Recognition of a secondary thiamine-phosphate synthase enzyme by a nanobody

Target, a secondary thiamine-phosphate synthase enzyme from the Terrabacteria group (possibly a single domain): MKSLIYRQTLHTRFETELIDITPDVLQILAESGVQTGTLFVLSLHTTTGLTVNEGLPDLEADMANTLEKLVPDHAIYRHARYLPSDGQMAVNAPSHLRGMLLGFQTFFPIEAGEMLTGSRQTIYFVELDGPQSRNFIVQILGD

Starting nanobody: QVQLQESGGGLVQPGGSLRLSCAASGTISRDYRLGWYRQAPGKERELVASIARGILETYAESVEGRFTISRDNVKNTLYLQMNSLKPEDTAMYYCRDVDTDSWGQGTQVTVSS

Here is the predicted structure of the unmutated complex.
Amino acid sequence: MKSLIYRQTLHTRFETELIDITPDVLQILAESGVQTGTLFVLSLHTTTGLTVNEGLPDLEADMANTLEKLVPDHAIYRHARYLPSDGQMAVNAPSHLRGMLLGFQTFFPIEAGEMLTGSRQTIYFVELDGPQSRNFIVQILGD
Amino acid sequence: QVQLQESGGGLVQPGGSLRLSCAASGTISRDYRLGWYRQAPGKERELVASIARGILETYAESVEGRFTISRDNVKNTLYLQMNSLKPEDTAMYYCRDVDTDSWGQGTQVTVSS
Repeated sequence: MKSLIYRQTLHTRFETELIDITPDVLQILAESGVQTGTLFVLSLHTTTGLTVNEGLPDLEADMANTLEKLVPDHAIYRHARYLPSDGQMAVNAPSHLRGMLLGFQTFFPIEAGEMLTGSRQTIYFVELDGPQSRNFIVQILGD
Repeated sequence: QVQLQESGGGLVQPGGSLRLSCAASGTISRDYRLGWYRQAPGKERELVASIARGILETYAESVEGRFTISRDNVKNTLYLQMNSLKPEDTAMYYCRDVDTDSWGQGTQVTVSS
């Protein structure tokens, strides 16, 4: 059984951005040569998200608007103040909380060299506090 | 058809650095993935690093933190900066356009004392 780890650096361009990484994950699977197993995707950041949804522009806008409605930028957050113990200004509480709602991982089985997904499942890397250089991992376990 | 030409290989001592270049001619897709692959004697060709759409870099575990992929869209050139080279990095290095499955001729990198 193989355990393969691929590290990605993603250069996001906007403060909030939903990035379809499905083609990139599929190419990594192809490079791995794994035919049967499990593929994991993990974000390494607390101000990002990983989520699966339908890949439609109107729904992407609704996803972004929903996060703003649930965790408004204008609300008062305890994390949004300068704390001497942190040594810097903590102005990104909405980004952390939206990340909490999305989660930071997903996974799919692999069968006959293909990732088992529904026809409308798109894997999104979600930038919540950009633009930044962001790291995520694809790990593939199997044969 | 995209034509790819690698350069910048050579002989270096362990711990040294090299910068590989891959000049591309022809049309490259907007959603393209360009990559560096390597093949050591008696081994299969393996992915070293790739870059997709200019924003997503992927690295094999064996080179993470030591190698950096980049591209110059104006010059249509892909680069691989290789630092802290080890004897295990000795291989023929190839540039690939994944979309067209086009390969360059390769450039030899040899790391030895």

The site on the target comprised a strand running from I5 to H11, the loop residues T12, R13 and I21, further strand residues E17, I19, D20 and F136, and a helical face bearing D24, Q27, I28 and E31. The nanobody's CDR2 lay along the first of these strands, while side chains from CDR1, CDR2, CDR3 and the framework met the helix. Residues are numbered sequentially along each chain, with no antibody numbering scheme.

All structures and binding effects described here were computed, and however plausible, they remain unmeasured predictions. Each design was made from the best design so far and compared with it.

1. R96L replaced a CDR3 arginine that formed a salt bridge with the target's E31. The change was predicted to be a major setback, and no reliable binding arrangement emerged. Leucine cannot pair with a carboxylate, so the loss of that charge partner was the likely cause.

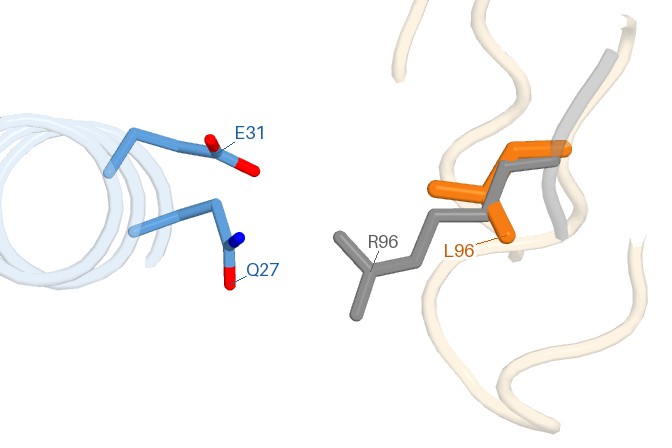
R96L beside target Q27 and E31, with the old side chain in gray, the new one in orange and the target's residues in blue. In every panel, a dashed line is a polar contact in that particular model; the text goes by what most predictions agree on, which may be fewer bonds.

2. V98L lengthened a CDR3 side chain that only grazed the target's Q27. According to the model, it probably lowered affinity. The leucine did rest against Q27, but the fuller contact brought no benefit, perhaps because a larger group was awkward to accommodate beside this polar helix residue.

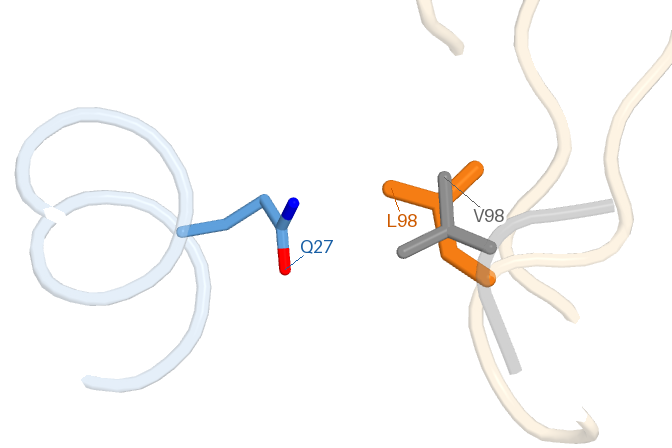
V98L shown with target Q27.

3. T58D put a negative charge in CDR2 where threonine had nestled against the target's Y6, Q8 and I28. The variant was predicted to be much the weaker binder, and it could not be placed on the target with confidence. A carboxylate is costly to strip of water, and the largely nonpolar surroundings of Y6 and I28 probably offered little in return.

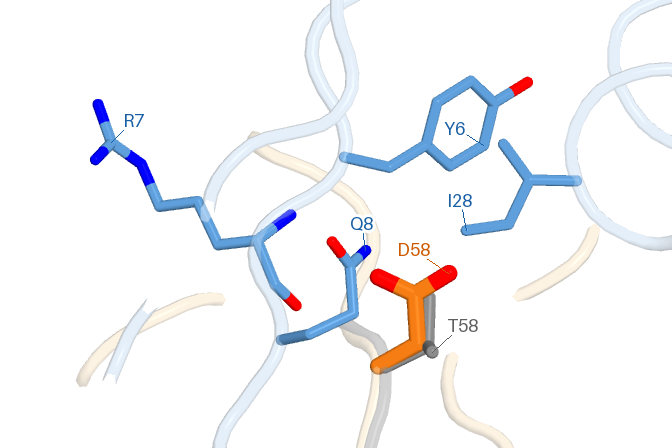
T58D overlaid on the earlier design's pose, with target Y6, R7, Q8 and I28.

4. T58N exchanged the same threonine, seated among target Y6, Q8 and I28, for a neutral amide. Computed affinity declined steeply, and the binding geometry was left uncertain. Charge alone therefore could not account for the aspartate result. Both replacements lacked threonine's methyl group and branched shape, which probably suited this niche.

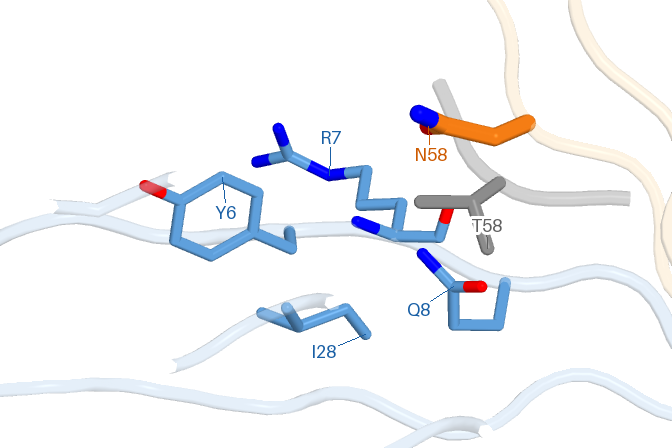
T58N among target Y6, R7, Q8 and I28.

5. Y59F removed the hydroxyl from a CDR2 tyrosine whose backbone was hydrogen-bonded to that of the target's R7. This was a likely setback for predicted binding. The backbone bond survived, and elsewhere the binder's L47 gained contact with target Y6 and its R53 bonded to the backbone of target D20. These contacts did not explain the decline, although the hydroxyl may have helped to support the nanobody's own structure.

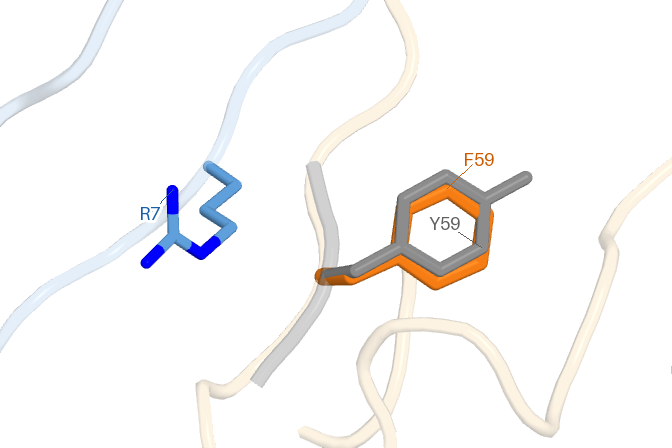
Y59F next to target R7.

6. L56Y introduced an aromatic ring in place of the CDR2 leucine that lay against the target's L10, D24 and F136. In the model, affinity fell sharply, and no dependable complex was obtained. The leucine had occupied a mostly hydrophobic recess between strands and helix, for which a rigid, hydroxyl-tipped ring was probably too large.

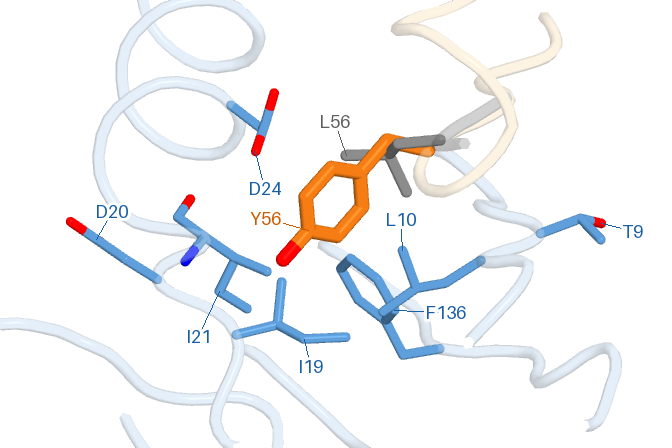
L56Y overlaid on the earlier design's pose, with target T9, L10, I19, D20, I21, D24 and F136.

7. I55G removed a CDR2 side chain that leaned on the target's L10, at a position sharing a backbone hydrogen bond with target H11. The resulting design was expected to bind far more weakly, and its position on the target was unresolved. Glycine offered nothing to cover L10, and its flexibility may have loosened the backbone that paired with H11.

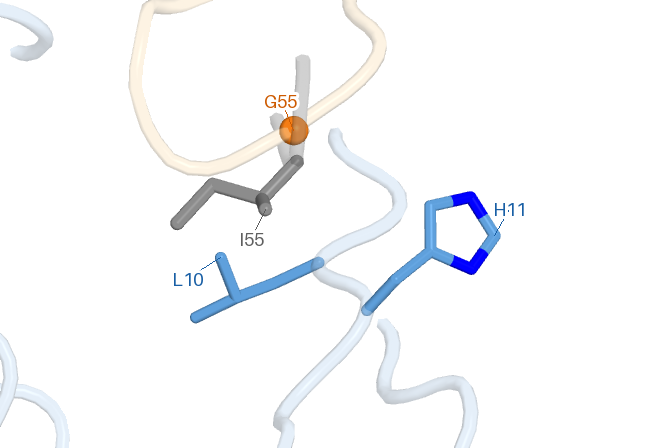
I55G overlaid on the earlier design's pose, with target L10 and H11.

8. V98N placed a polar amide at the CDR3 position where valine had brushed the target's Q27. Predicted affinity dropped by a wide margin. The asparagine came only into glancing contact with target Q27 and E31, which hardly explained so large a loss. Taken with the leucine result, it suggested that valine's compact, branched, nonpolar shape mattered, possibly to the conformation of CDR3.

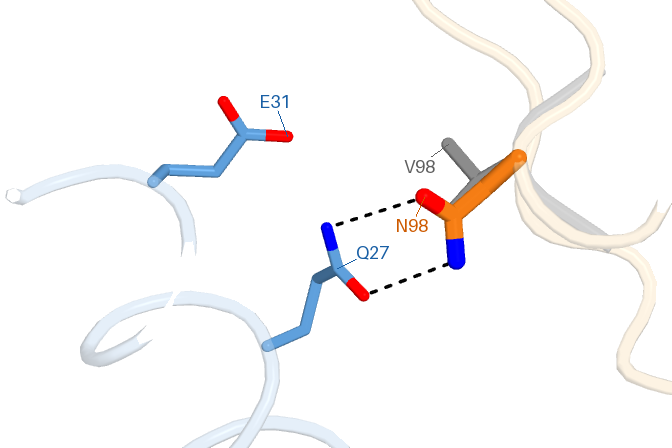
V98N shown with target Q27 and E31.

9. A52N enlarged a CDR2 alanine that had only slight contact with the target's D24. The model judged it a setback. The asparagine formed hydrogen bonds with target D24 and Q27, but the binder's R33 lost its salt bridge to D24, and its T58 lost contact with target Y6. The new bonds apparently came at the expense of more valuable interactions.

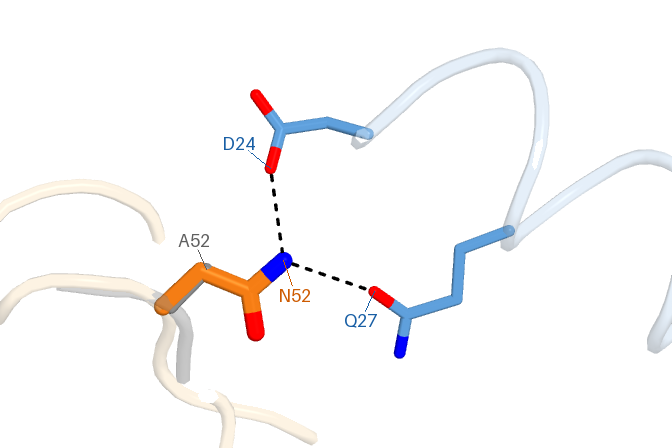
A52N beside target D24 and Q27.

10. Y59A cut the CDR2 tyrosine back to a methyl group, at the position whose backbone paired with target R7. The calculation pointed to much lower affinity and yielded no trustworthy placement. Alanine can make the same backbone bond in principle, so the tyrosine side chain probably served to hold this stretch in shape for pairing.

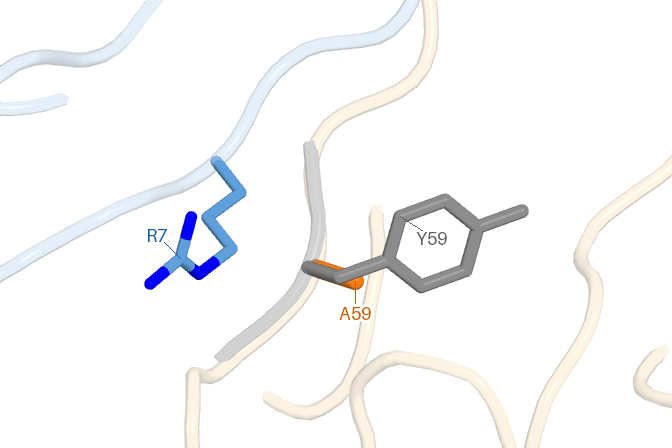
Y59A overlaid on the earlier design's pose, with target R7.

11. T58S kept the hydroxyl but dropped the methyl group of the threonine that fitted against target Y6, Q8 and I28. This design was the weaker binder in the prediction. Serine hydrogen-bonded to Q8 but gave up the threonine's close packing. The binder's Y59 also lost its backbone bond to target R7, although its I55 gained contact with target R13. Serine cost less than aspartate or asparagine, which suggested that small size helped here and that the methyl group completed the fit.

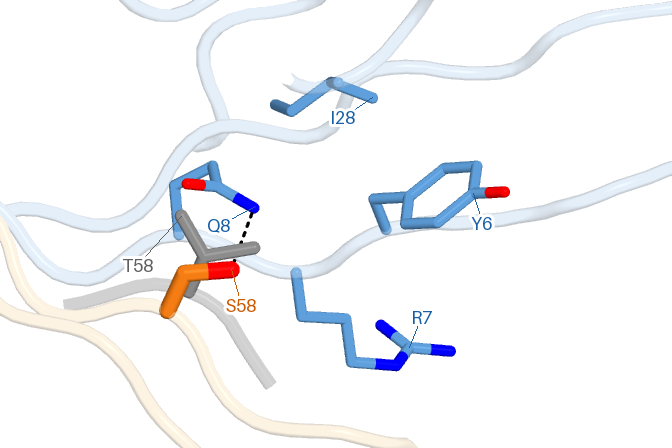
T58S among target Y6, R7, Q8 and I28.

12. R33N replaced a CDR1 arginine that formed a salt bridge with the target's D24. The modelled affinity declined. Shorter and uncharged, the asparagine made no lasting contact with the target. The loss was milder than at position 96, possibly because D24 had another partner available in the binder's R53.

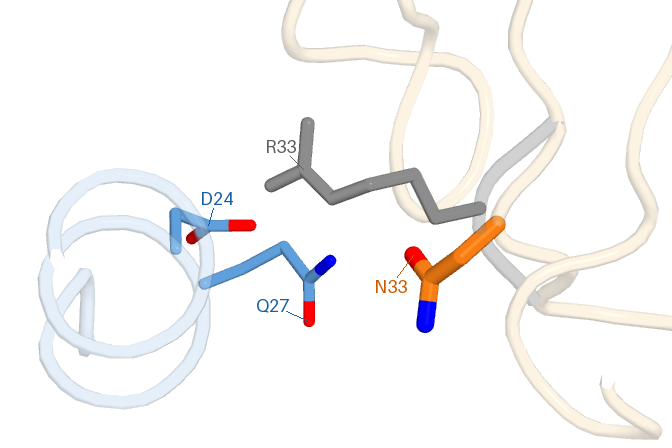
R33N shown with target D24 and Q27.

13. L56V shortened the CDR2 leucine that reached target L10, D24 and F136. It was predicted to be a severe setback, with no well-defined binding mode. Valine is also hydrophobic, but it branches closer to the backbone and probably could not fill the recess. With both a larger and a smaller residue faring badly, the position appeared to select for shape.

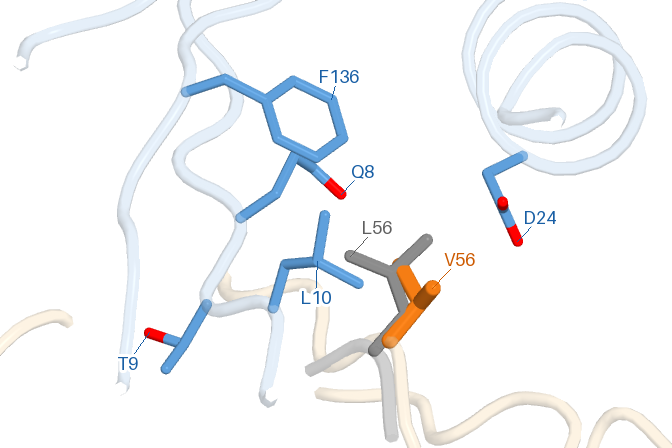
L56V among target Q8, T9, L10, D24 and F136.

14. Y59R substituted a long, positively charged side chain for the tyrosine whose backbone bonded to target R7. By the model's account, affinity was greatly reduced, and the docking was uncertain. Repulsion from R7 may have contributed, but alanine had also done badly without any charge. The common factor was loss of the aromatic ring, which the less damaging phenylalanine had retained.

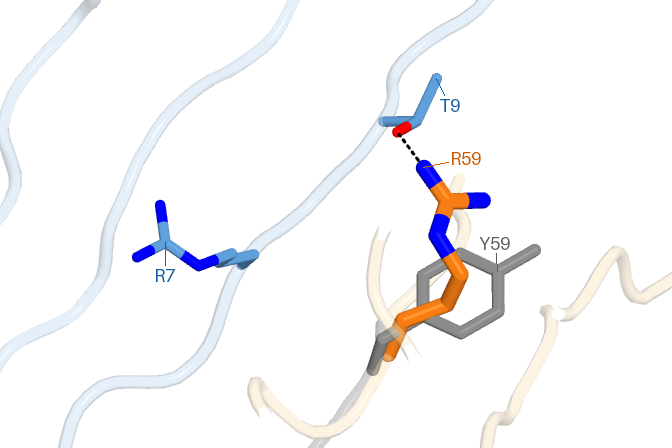
Y59R overlaid on the earlier design's pose, with target R7 and T9.

15. I55R put arginine in place of the CDR2 isoleucine that touched target L10 and shared a backbone bond with target H11. The variant was predicted to be the stronger binder and became the best design so far, replacing the starting nanobody. The arginine kept the backbone bond, lay along target L10, H11, R13 and I19, and formed a salt bridge with target E17. The binder's R53 also gained a backbone hydrogen bond to target R13. The arginine's long aliphatic stem probably supplied the packing that glycine had lacked, while its tip reached a new charge partner. Together these seemed to outweigh the nearby positive charge of R13.

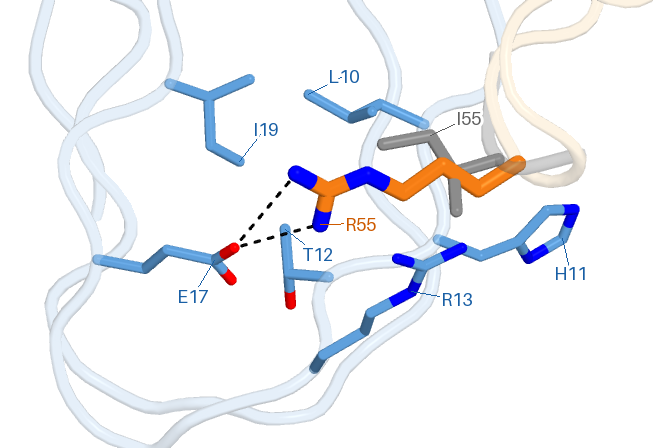
I55R with target L10, H11, T12, R13, E17 and I19.

16. R30E, made on the I55R design, reversed the charge of a CDR1 arginine that lay close to the target's R13. Computed affinity improved, and the change was carried forward. The glutamate made no persistent contact with the target, so the gain probably came from relieving repulsion between the arginines. A longer-range attraction to R13 may also have helped.

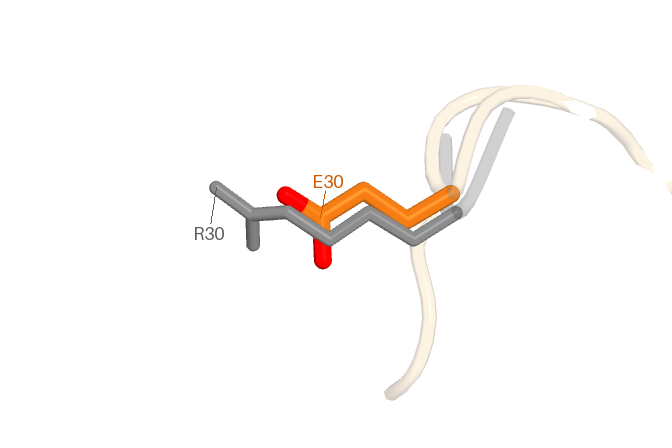
R30E, with no target residue close enough to be drawn.

17. Y32N, made on the design carrying I55R and R30E, replaced a CDR1 tyrosine that had no stable contact with the target. The prediction showed essentially no difference, and the change was not kept. The asparagine likewise stayed clear of the target, consistent with a position that contributed little to recognition.

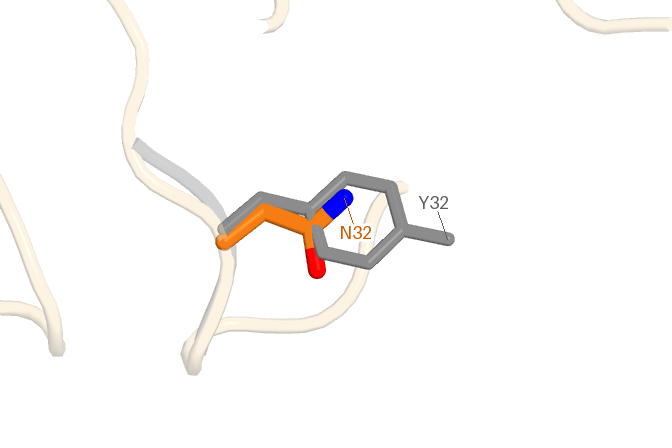
Y32N, with no target residue near enough to be drawn.

The best design overall carried I55R and R30E. It was predicted to bind far better than the starting nanobody, and its interface was modelled with confidence.

Final nanobody: QVQLQESGGGLVQPGGSLRLSCAASGTISEDYRLGWYRQAPGKERELVASIARGRLETYAESVEGRFTISRDNVKNTLYLQMNSLKPEDTAMYYCRDVDTDSWGQGTQVTVSS

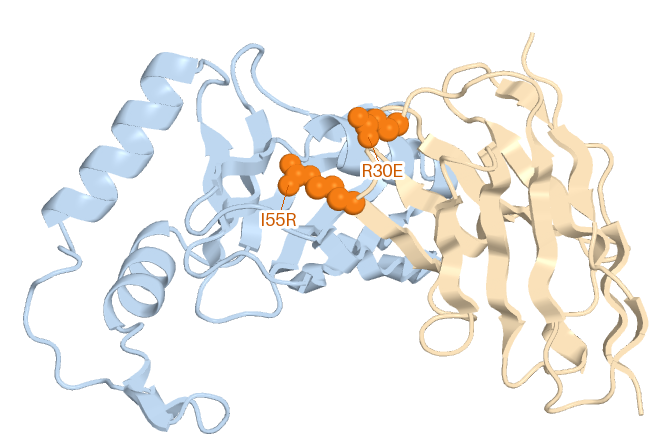
The whole final complex, with the target in pale blue, the binder in pale orange and the side chains that differ from the start as orange spheres.

The predictions favored a binder whose CDR2 paired with the target's strand, through backbone bonds from binder positions 55, 57 and 59 to target H11, T9 and R7. Along this stretch they preferred leucine at 56 for the recess by target L10 and F136, threonine at 58 against target Y6, Q8 and I28, and tyrosine at 59. Position 55 did best with arginine, long enough to cover target L10 and reach E17.

On the helix, the predictions favored positive partners for the acidic residues, with binder R33 and R53 at target D24 and binder R96 at target E31. Framework Y37 and L47 also met E31, although neither they nor R53 were varied. Small nonpolar residues were preferred nearby, alanine at binder position 52 and valine at 98. Near target R13, glutamate was favored over arginine at binder position 30.

The changes to avoid, on this computed evidence, were removing the salt bridges to the helix, resizing binder positions 56 or 58, stripping the side chain from 55 or the ring from 59, and adding contacts that displaced existing ones.